The target was the manganese transport regulator from Bacillota, possibly a single domain of it.

Target sequence: MKFRRTTEDYLKTIYLLSQKTEVHGTYIAEALRVSKPTVSISLKALEQEGYLMRDENRAFCLTEAGLKIAKATYERHQTFQTLL

Starting minibinder sequence: HSARERRIRMLEAMLPANRFALSQAKRALRQSSSEFERRILKQIIFYNEAMIDYALDELEEAQ

Here is the predicted structure of the unmutated complex.
Amino acid sequence: MKFRRTTEDYLKTIYLLSQKTEVHGTYIAEALRVSKPTVSISLKALEQEGYLMRDENRAFCLTEAGLKIAKATYERHQTFQTLL
Amino acid sequence: HSARERRIRMLEAMLPANRFALSQAKRALRQSSSEFERRILKQIIFYNEAMIDYALDELEEAQ
Repeated sequence: MKFRRTTEDYLKTIYLLSQKTEVHGTYIAEALRVSKPTVSISLKALEQEGYLMRDENRAFCLTEAGLKIAKATYERHQTFQTLL
Repeated sequence: HSARERRIRMLEAMLPANRFALSQAKRALRQSSSEFERRILKQIIFYNEAMIDYALDELEEAQ
């Protein structure tokens, strides 16, 4: 059974990075503390599932479906951080 | 020769190997009627496509 929180972590991370920079695998690997080859495997899976795509510079962009998940994940995490 | 140059040469050698494995797996997939064999071939294709992307990304960053 796939662990959907791992997919959500990738998509949220890509969403947050995209607000500051072009998103490349190196930045994702650093943010998630995962090896670059492992990131490449995970990102290929996200592309094939329709959540992610590359632009002409090989940078990553979220699809409409990926963005929906990323925003929902981000909002849930923000809610937990503000419950004090 | 620098560590950067050795890494570039390694990545450049890796690409033809992954591209060859990818081509052979795609050819075998076109000829296969076994569902088990087709699933394995699709995994081989997926893995090699991911490693080609990795190598291309690393080469771009090294240059």

Nothing here rests on measurement; every structure and every effect on binding was predicted.

The first variant changed the binder's F to W at position 46 and Y to F at position 54. F46 had rested against target I41, K44, A45 and Q48, and Y54 against target K36 and P37. Bearing these substitutions, the binder was predicted to bind far less strongly than the starting design, which remained the incumbent. No reliable complex emerged. The larger ring may have crowded its site, or the lost hydroxyl may have mattered.

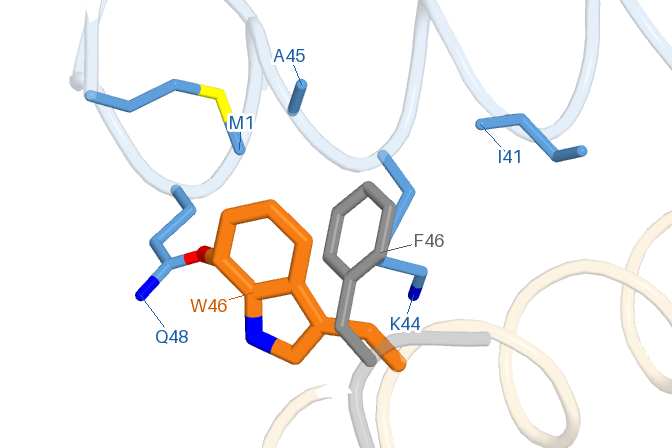
F to W at position 46, with the old side chain gray, the new one orange, and target residues including I41, K44, A45 and Q48 blue. These views use one predicted model apiece and draw its polar contacts as dashes; the text goes by what most predictions agree on, which may be fewer bonds.

The same binder residues were next changed from F to R at position 46 and Y to H at position 54. The predicted interaction with the target suffered greatly, and the binder's placement became uncertain. Arginine would have brought a positive charge near target K44, while histidine offered target P37 a smaller, more polar ring.

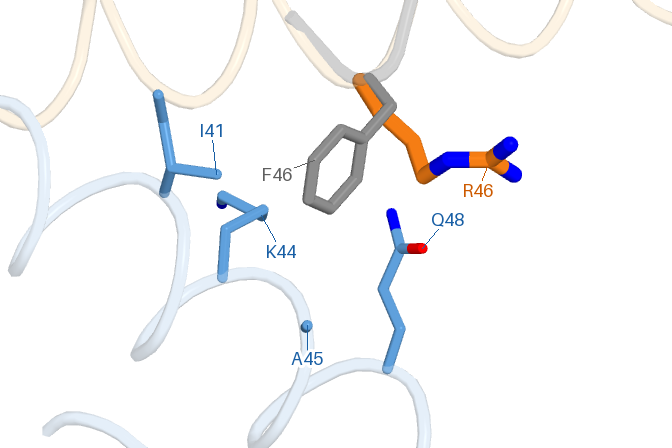
F to R at position 46, overlaid on the incumbent's pose beside target I41, K44, A45 and Q48.

F to Q at position 46 was paired with D to S at position 53. Binder D53 had formed salt bridges with target K44 and R58 and a backbone hydrogen bond with R58, though it lay near the like-charged target E47. The pair was computed to be strongly affinity-reducing and gave no dependable structure. Lost aromatic packing and lost charge pairing were both plausible causes.

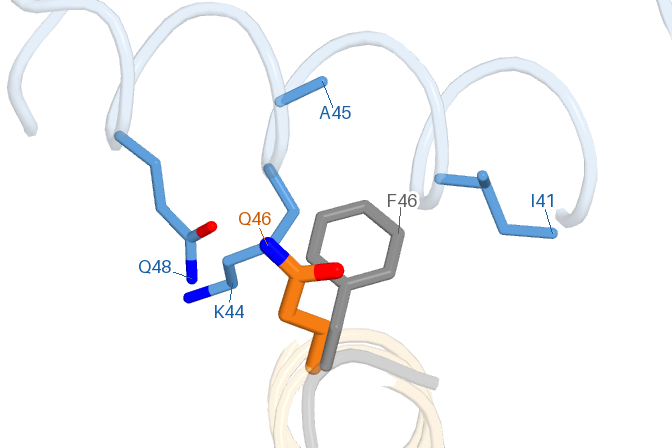
F to Q at position 46, overlaid on the incumbent's pose near target I41, K44, A45 and Q48.

D to S at position 53 then accompanied E to Q at position 58, where the binder's glutamate had paired with target K36. This variant was expected to bind far less strongly than the incumbent. Its contacts could not be assigned, but removing carboxylates probably weakened attraction to a surface rich in lysine and arginine.

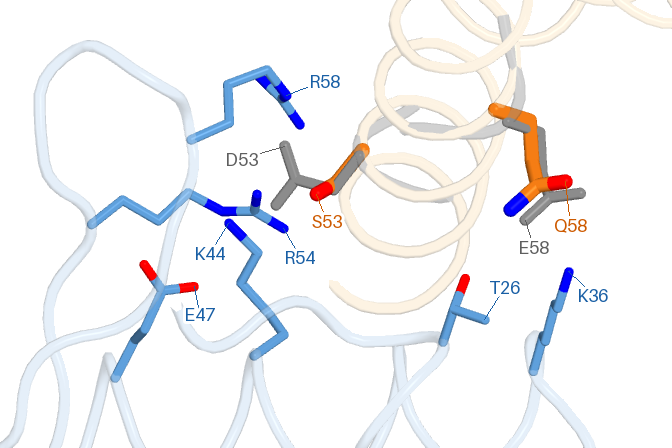
D to S at position 53 and E to Q at position 58, overlaid on the incumbent's pose near target K36, K44, R54 and R58.

Another variant combined Y to L at position 54 with E to R at position 61. Binder E61 had hydrogen-bonded to target T26 and formed a salt bridge with K36, the lysine beneath binder Y54. With these changes, the binder bound less strongly in the prediction and had no well-defined position. Arginine may have repelled that lysine, and leucine may have replaced the flat ring poorly.

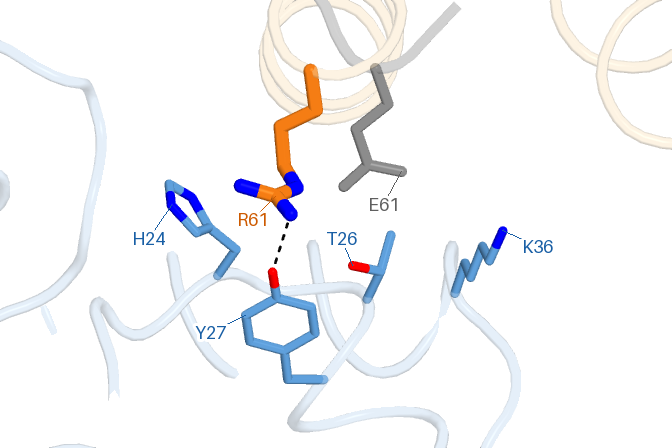
E to R at position 61, with target H24, T26, Y27 and K36.

M to K at position 51 came with D to Q at position 57. Binder M51 had touched target I41, and D57 had bridged target R54 and R58. The modelled interaction suffered severely, leaving no trustworthy arrangement. Placing a charge against isoleucine could have been costly, as could depriving the arginines of an acidic partner.

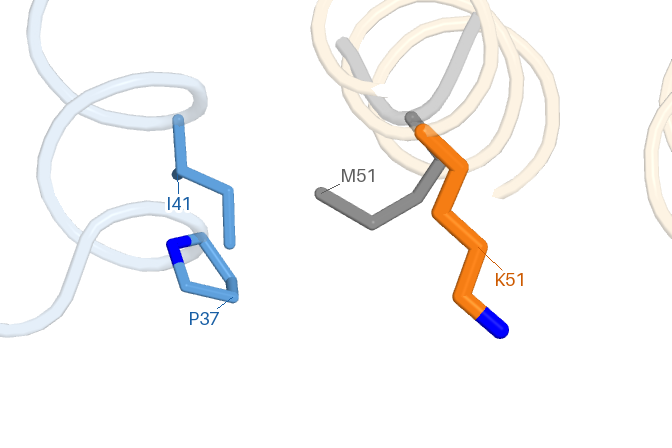
M to K at position 51, overlaid on the incumbent's pose beside target P37 and I41.

The next changes were E to Q at position 49 and E to L at position 58. Binder E49 had only grazed target K44 and Q48, whereas E58 had an ionic contact with target K36. Together they were predicted to reduce affinity sharply. The geometry was unresolved, although the loss of negative charge again offered an explanation.

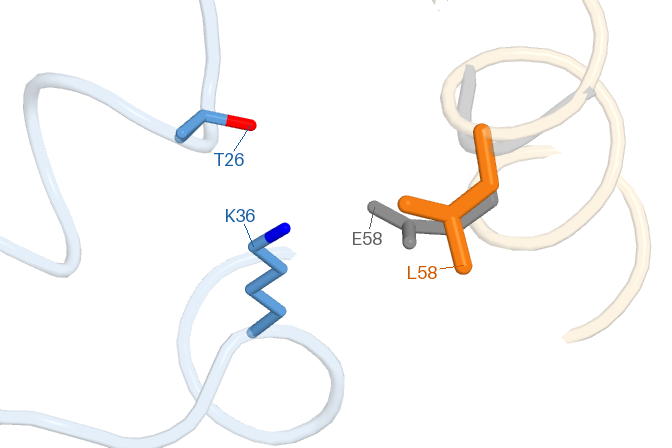
E to L at position 58, overlaid on the incumbent's pose near target T26 and K36.

E to R at position 35 was tried with A to G at position 50. Binder E35 had made no lasting contact, while A50 had nestled against target I41 and K44. Computed binding was much weaker than the incumbent's, without a credible docking. Glycine removed a packing methyl group and may have loosened the helix, though the charge reversal could also have contributed.

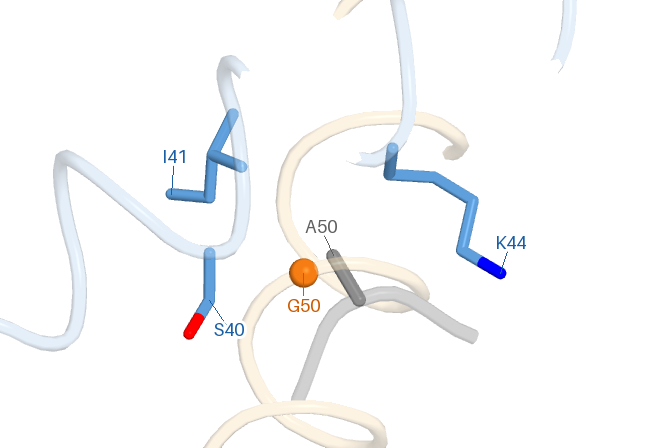
A to G at position 50, with target S40, I41 and K44.

D to E at position 53 and Y to D at position 54 altered neighbours that had engaged target K44 and R58, and target K36 and P37, respectively. So substituted, the binder was predicted to bind far less strongly, and no clear binding mode remained. Extra negative charge was apparently insufficient in itself; the reach of the acid or the surface of the ring may have counted for more.

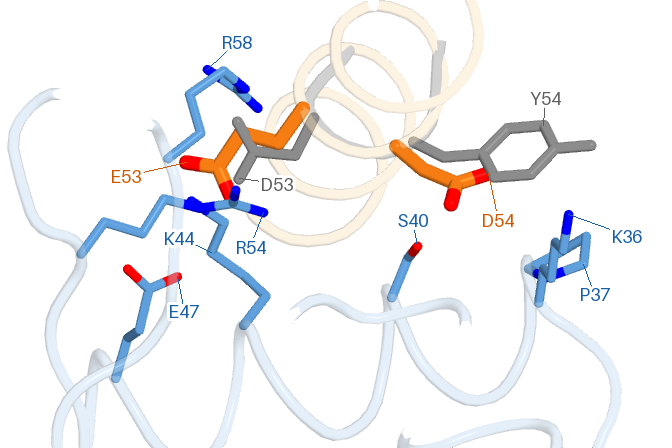
D to E at position 53 and Y to D at position 54, overlaid on the incumbent's pose near target K36, P37, K44 and R58.

D to Q at position 57 returned alongside E to D at position 60. Binder E60 had merely brushed target N57 and R58, beside the salt bridges of binder D57. The predicted interaction suffered heavily, and the complex was poorly defined. Neutralizing D57 seemed the likelier cause, but that change was never tested alone.

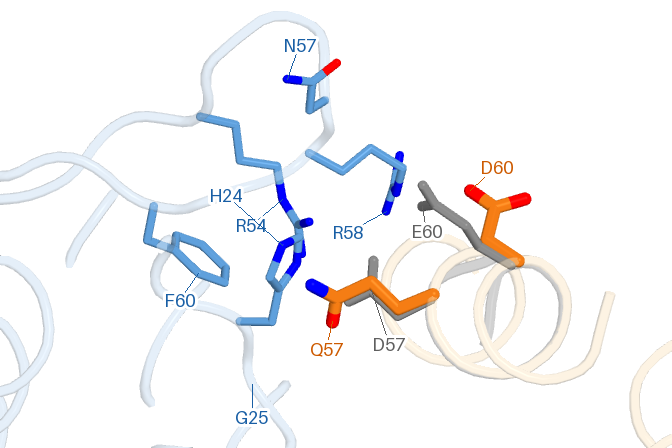
D to Q at position 57 and E to D at position 60, overlaid on the incumbent's pose near target R54, N57 and R58.

F to Q at position 46 and E to W at position 58 replaced the ring beside target A45 and an acid facing target K36. The combination was modelled as strongly affinity-reducing. No new contacts could be trusted; the binder had presumably given up nonpolar packing at one site and an ion pair at the other.

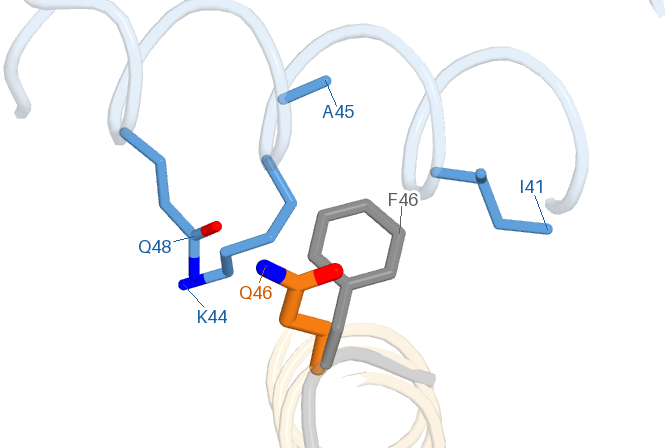
F to Q at position 46, superposed on the incumbent's pose with target I41, K44, A45 and Q48.

Q to N at position 24 and Y to F at position 47 affected the binder's first and second helices, at residues without persistent target contacts. The variant was predicted to bind about as strongly as the incumbent, and the starting design was retained. Neither new residue engaged the target, consistent with conservative changes that left the interface alone.

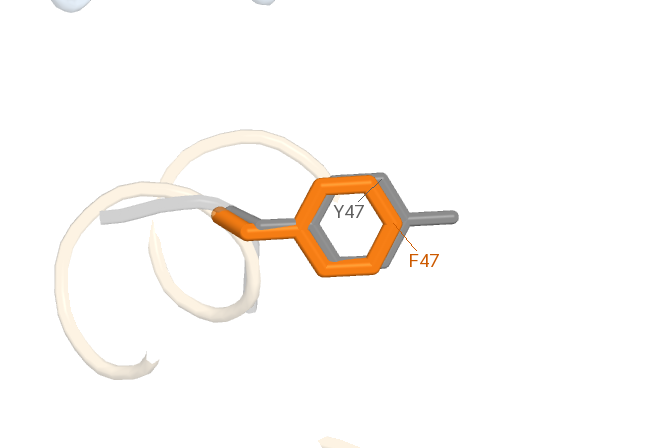
Y to F at position 47, with no target residue near enough to be drawn.

L to V at position 22 was combined with E to M at position 60. Binder L22 had no regular partner on the target, and E60 had lightly touched target N57 and R58. Bearing these substitutions, the binder was predicted to bind more strongly, and it became the incumbent. V22 remained unengaged, but M60 lay against target R58. Methionine may have suited the hydrocarbon stem of the arginine, although an indirect contribution from V22 could not be excluded.

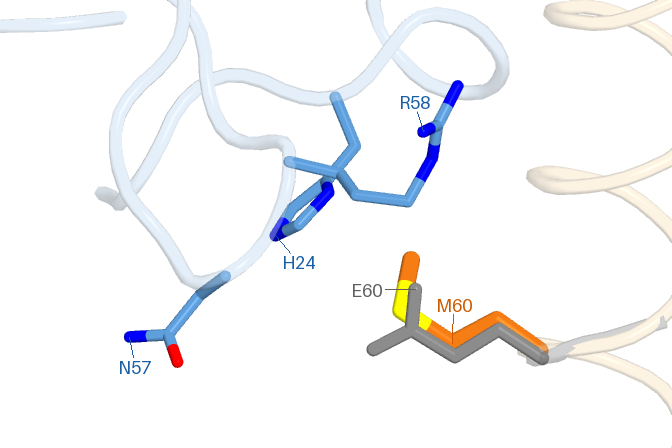
E to M at position 60, with target H24, N57 and R58.

On that background came Q to K at position 43 and F to L at position 46. Binder Q43 had lacked a stable contact, while F46 had spanned target I41, K44, A45 and Q48. The computed interaction benefited, and both changes were carried forward. K43 found no steady partner, and L46 touched only target K44 and A45. Binder E49 now leaned on target K44 and binder A50 on target S40, while binder E61 lost its packing against target T26. The smaller leucine may have let the helix settle differently, though its effect was not separated from that of K43.

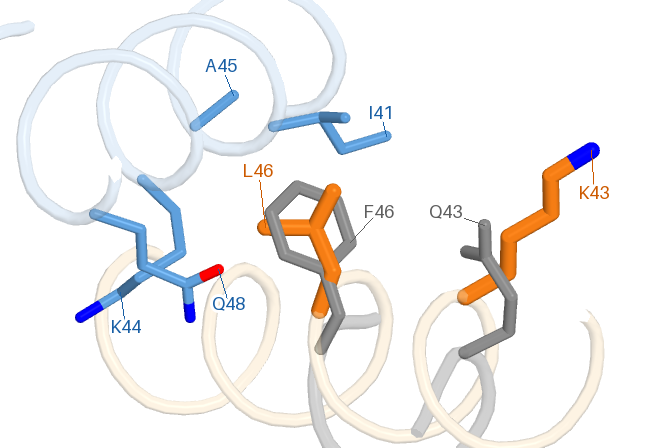
F to L at position 46 and Q to K at position 43, with target I41, K44, A45 and Q48.

L to M at position 46 and E to F at position 58 followed. Binder L46 had contacted target K44 and A45, and E58 had still paired with target K36. These changes were predicted to be severely affinity-reducing, with no settled complex. Every variant replacing E58 had fared badly, which suggested a need for its charge, although each carried a second change.

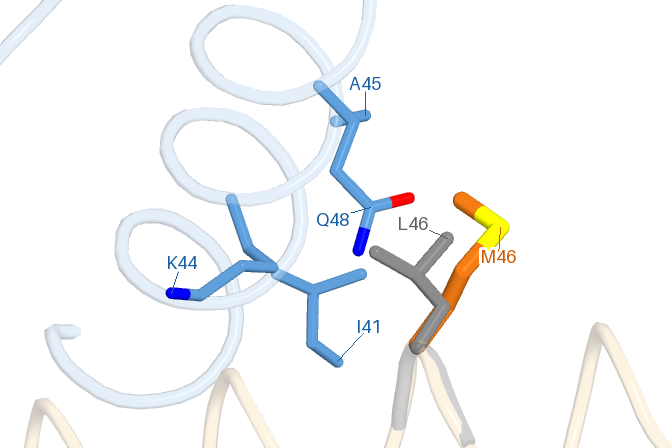
L to M at position 46, overlaid on the incumbent's pose near target I41, K44, A45 and Q48.

F to Y at position 20, a site without steady target contact, was joined by L to F at position 46, restoring the original ring beside target K44 and A45. The variant was expected to bind less strongly than the incumbent. Y20 stayed unengaged and F46 regained target I41 and Q48, but the packing of binder E49 on target K44 and binder A50 on target S40 disappeared. Since K43 was still present, this supported the inference that leucine let its neighbours fit better, despite touching less of the target itself.

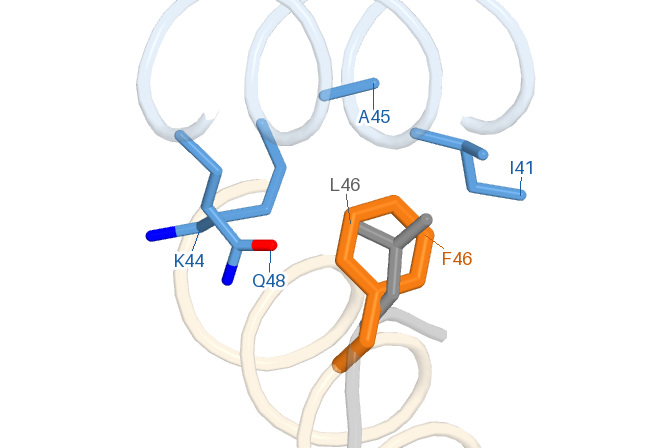
L to F at position 46, with target I41, K44, A45 and Q48.

L to I at position 46 and D to A at position 57 changed the binder's contacts with target K44 and A45 and with target R54 and R58. Carrying both, the binder was predicted to bind far less strongly and could not be placed reliably. Alanine could form no salt bridges, and isoleucine, which branches close to the backbone, may have fitted the helix less well.

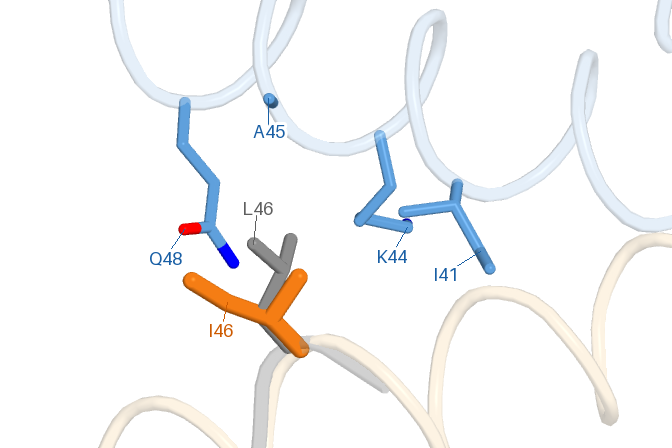
L to I at position 46, overlaid on the incumbent's pose beside target I41, K44, A45 and Q48.

Y to K at position 47 was paired with Y to F at position 54. In the incumbent, Y47 had come to rest on target I41, while Y54 still covered target K36 and P37. The predicted interaction suffered greatly, and the structure was indeterminate. Lysine was probably a poor partner for isoleucine, but the missing hydroxyl at position 54, shared with the first variant, was also suspect.

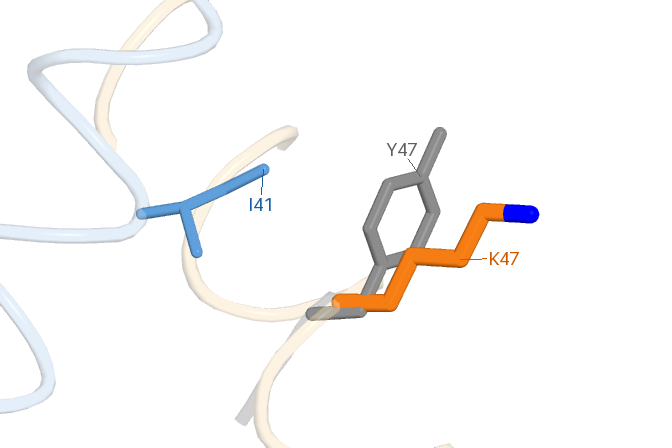
Y to K at position 47, overlaid on the incumbent's pose beside target I41.

I to T at position 40 accompanied E to L at position 61. Binder I40 had made no consistent contact, whereas E61 had a hydrogen bond to target T26 and a salt bridge to target K36. The pair was computed to be affinity-enhancing and was kept. T40 did not engage the target, and L61 sat against target T26. Nonpolar contact with the threonine may have outweighed the lost polar bonds, particularly as binder E58 still paired with the lysine, but the share due to T40 was unknown.

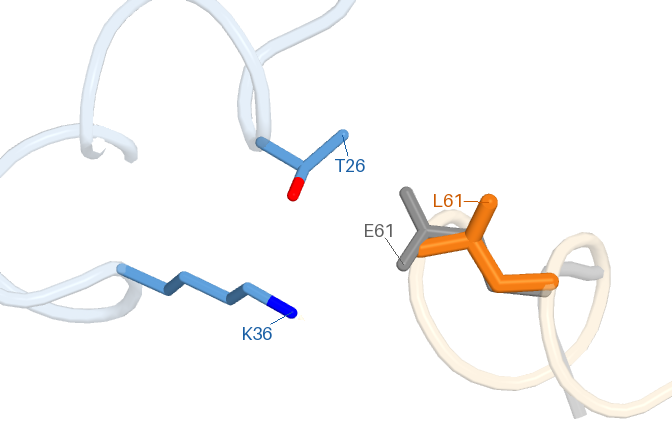
E to L at position 61, with target T26 and K36.

This last variant was the best overall, with predicted binding far better than that of the starting design and a confidently modelled interface. It carried L to V at position 22, I to T at position 40, Q to K at position 43, F to L at position 46, E to M at position 60 and E to L at position 61.

Final sequence: HSARERRIRMLEAMLPANRFAVSQAKRALRQSSSEFERRTLKKIILYNEAMIDYALDELMLAQ

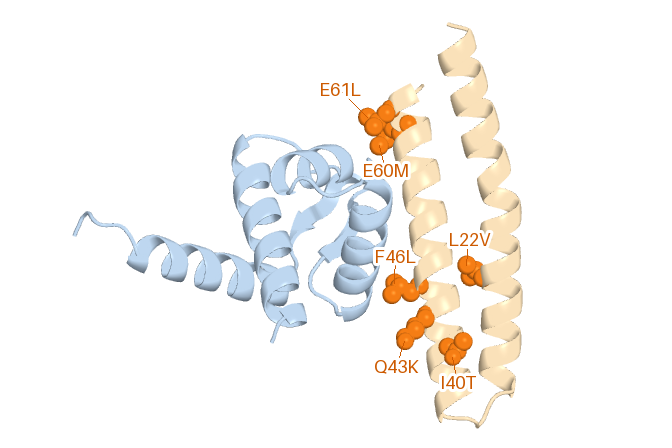
The whole final complex, with the target pale blue, the binder pale orange and the side chains that differ from the start as orange spheres.

The predictions favored an interface carried by positions 46 to 61 of the binder's second helix, with acids facing the target's basic residues. Binder D53 paired with target K44, R54 and R58, binder D57 with the same arginines, and binder E58 with target K36. Around these, the favored side chains supplied packing: leucine at 46 against target K44 and A45, a small alanine at 50 against target S40, I41 and K44, tyrosine at 47 and methionine at 51 against target I41, and tyrosine at 54 over target K36 and P37. Binder E49 added a hydrogen bond to target Q48. Near the end of the helix, the preferred designs had nonpolar methionine at 60 and leucine at 61 in place of glutamates, lying against target R58 and T26.

The predictions disfavored variants that replaced binder D53, Y54, D57 or E58, even conservatively, as well as those with lysine at 47 or 51, glycine at 50, arginine at 61, or a bulky aromatic or polar residue at 46. Because the changes always came in pairs, each preference for a single residue remained an inference.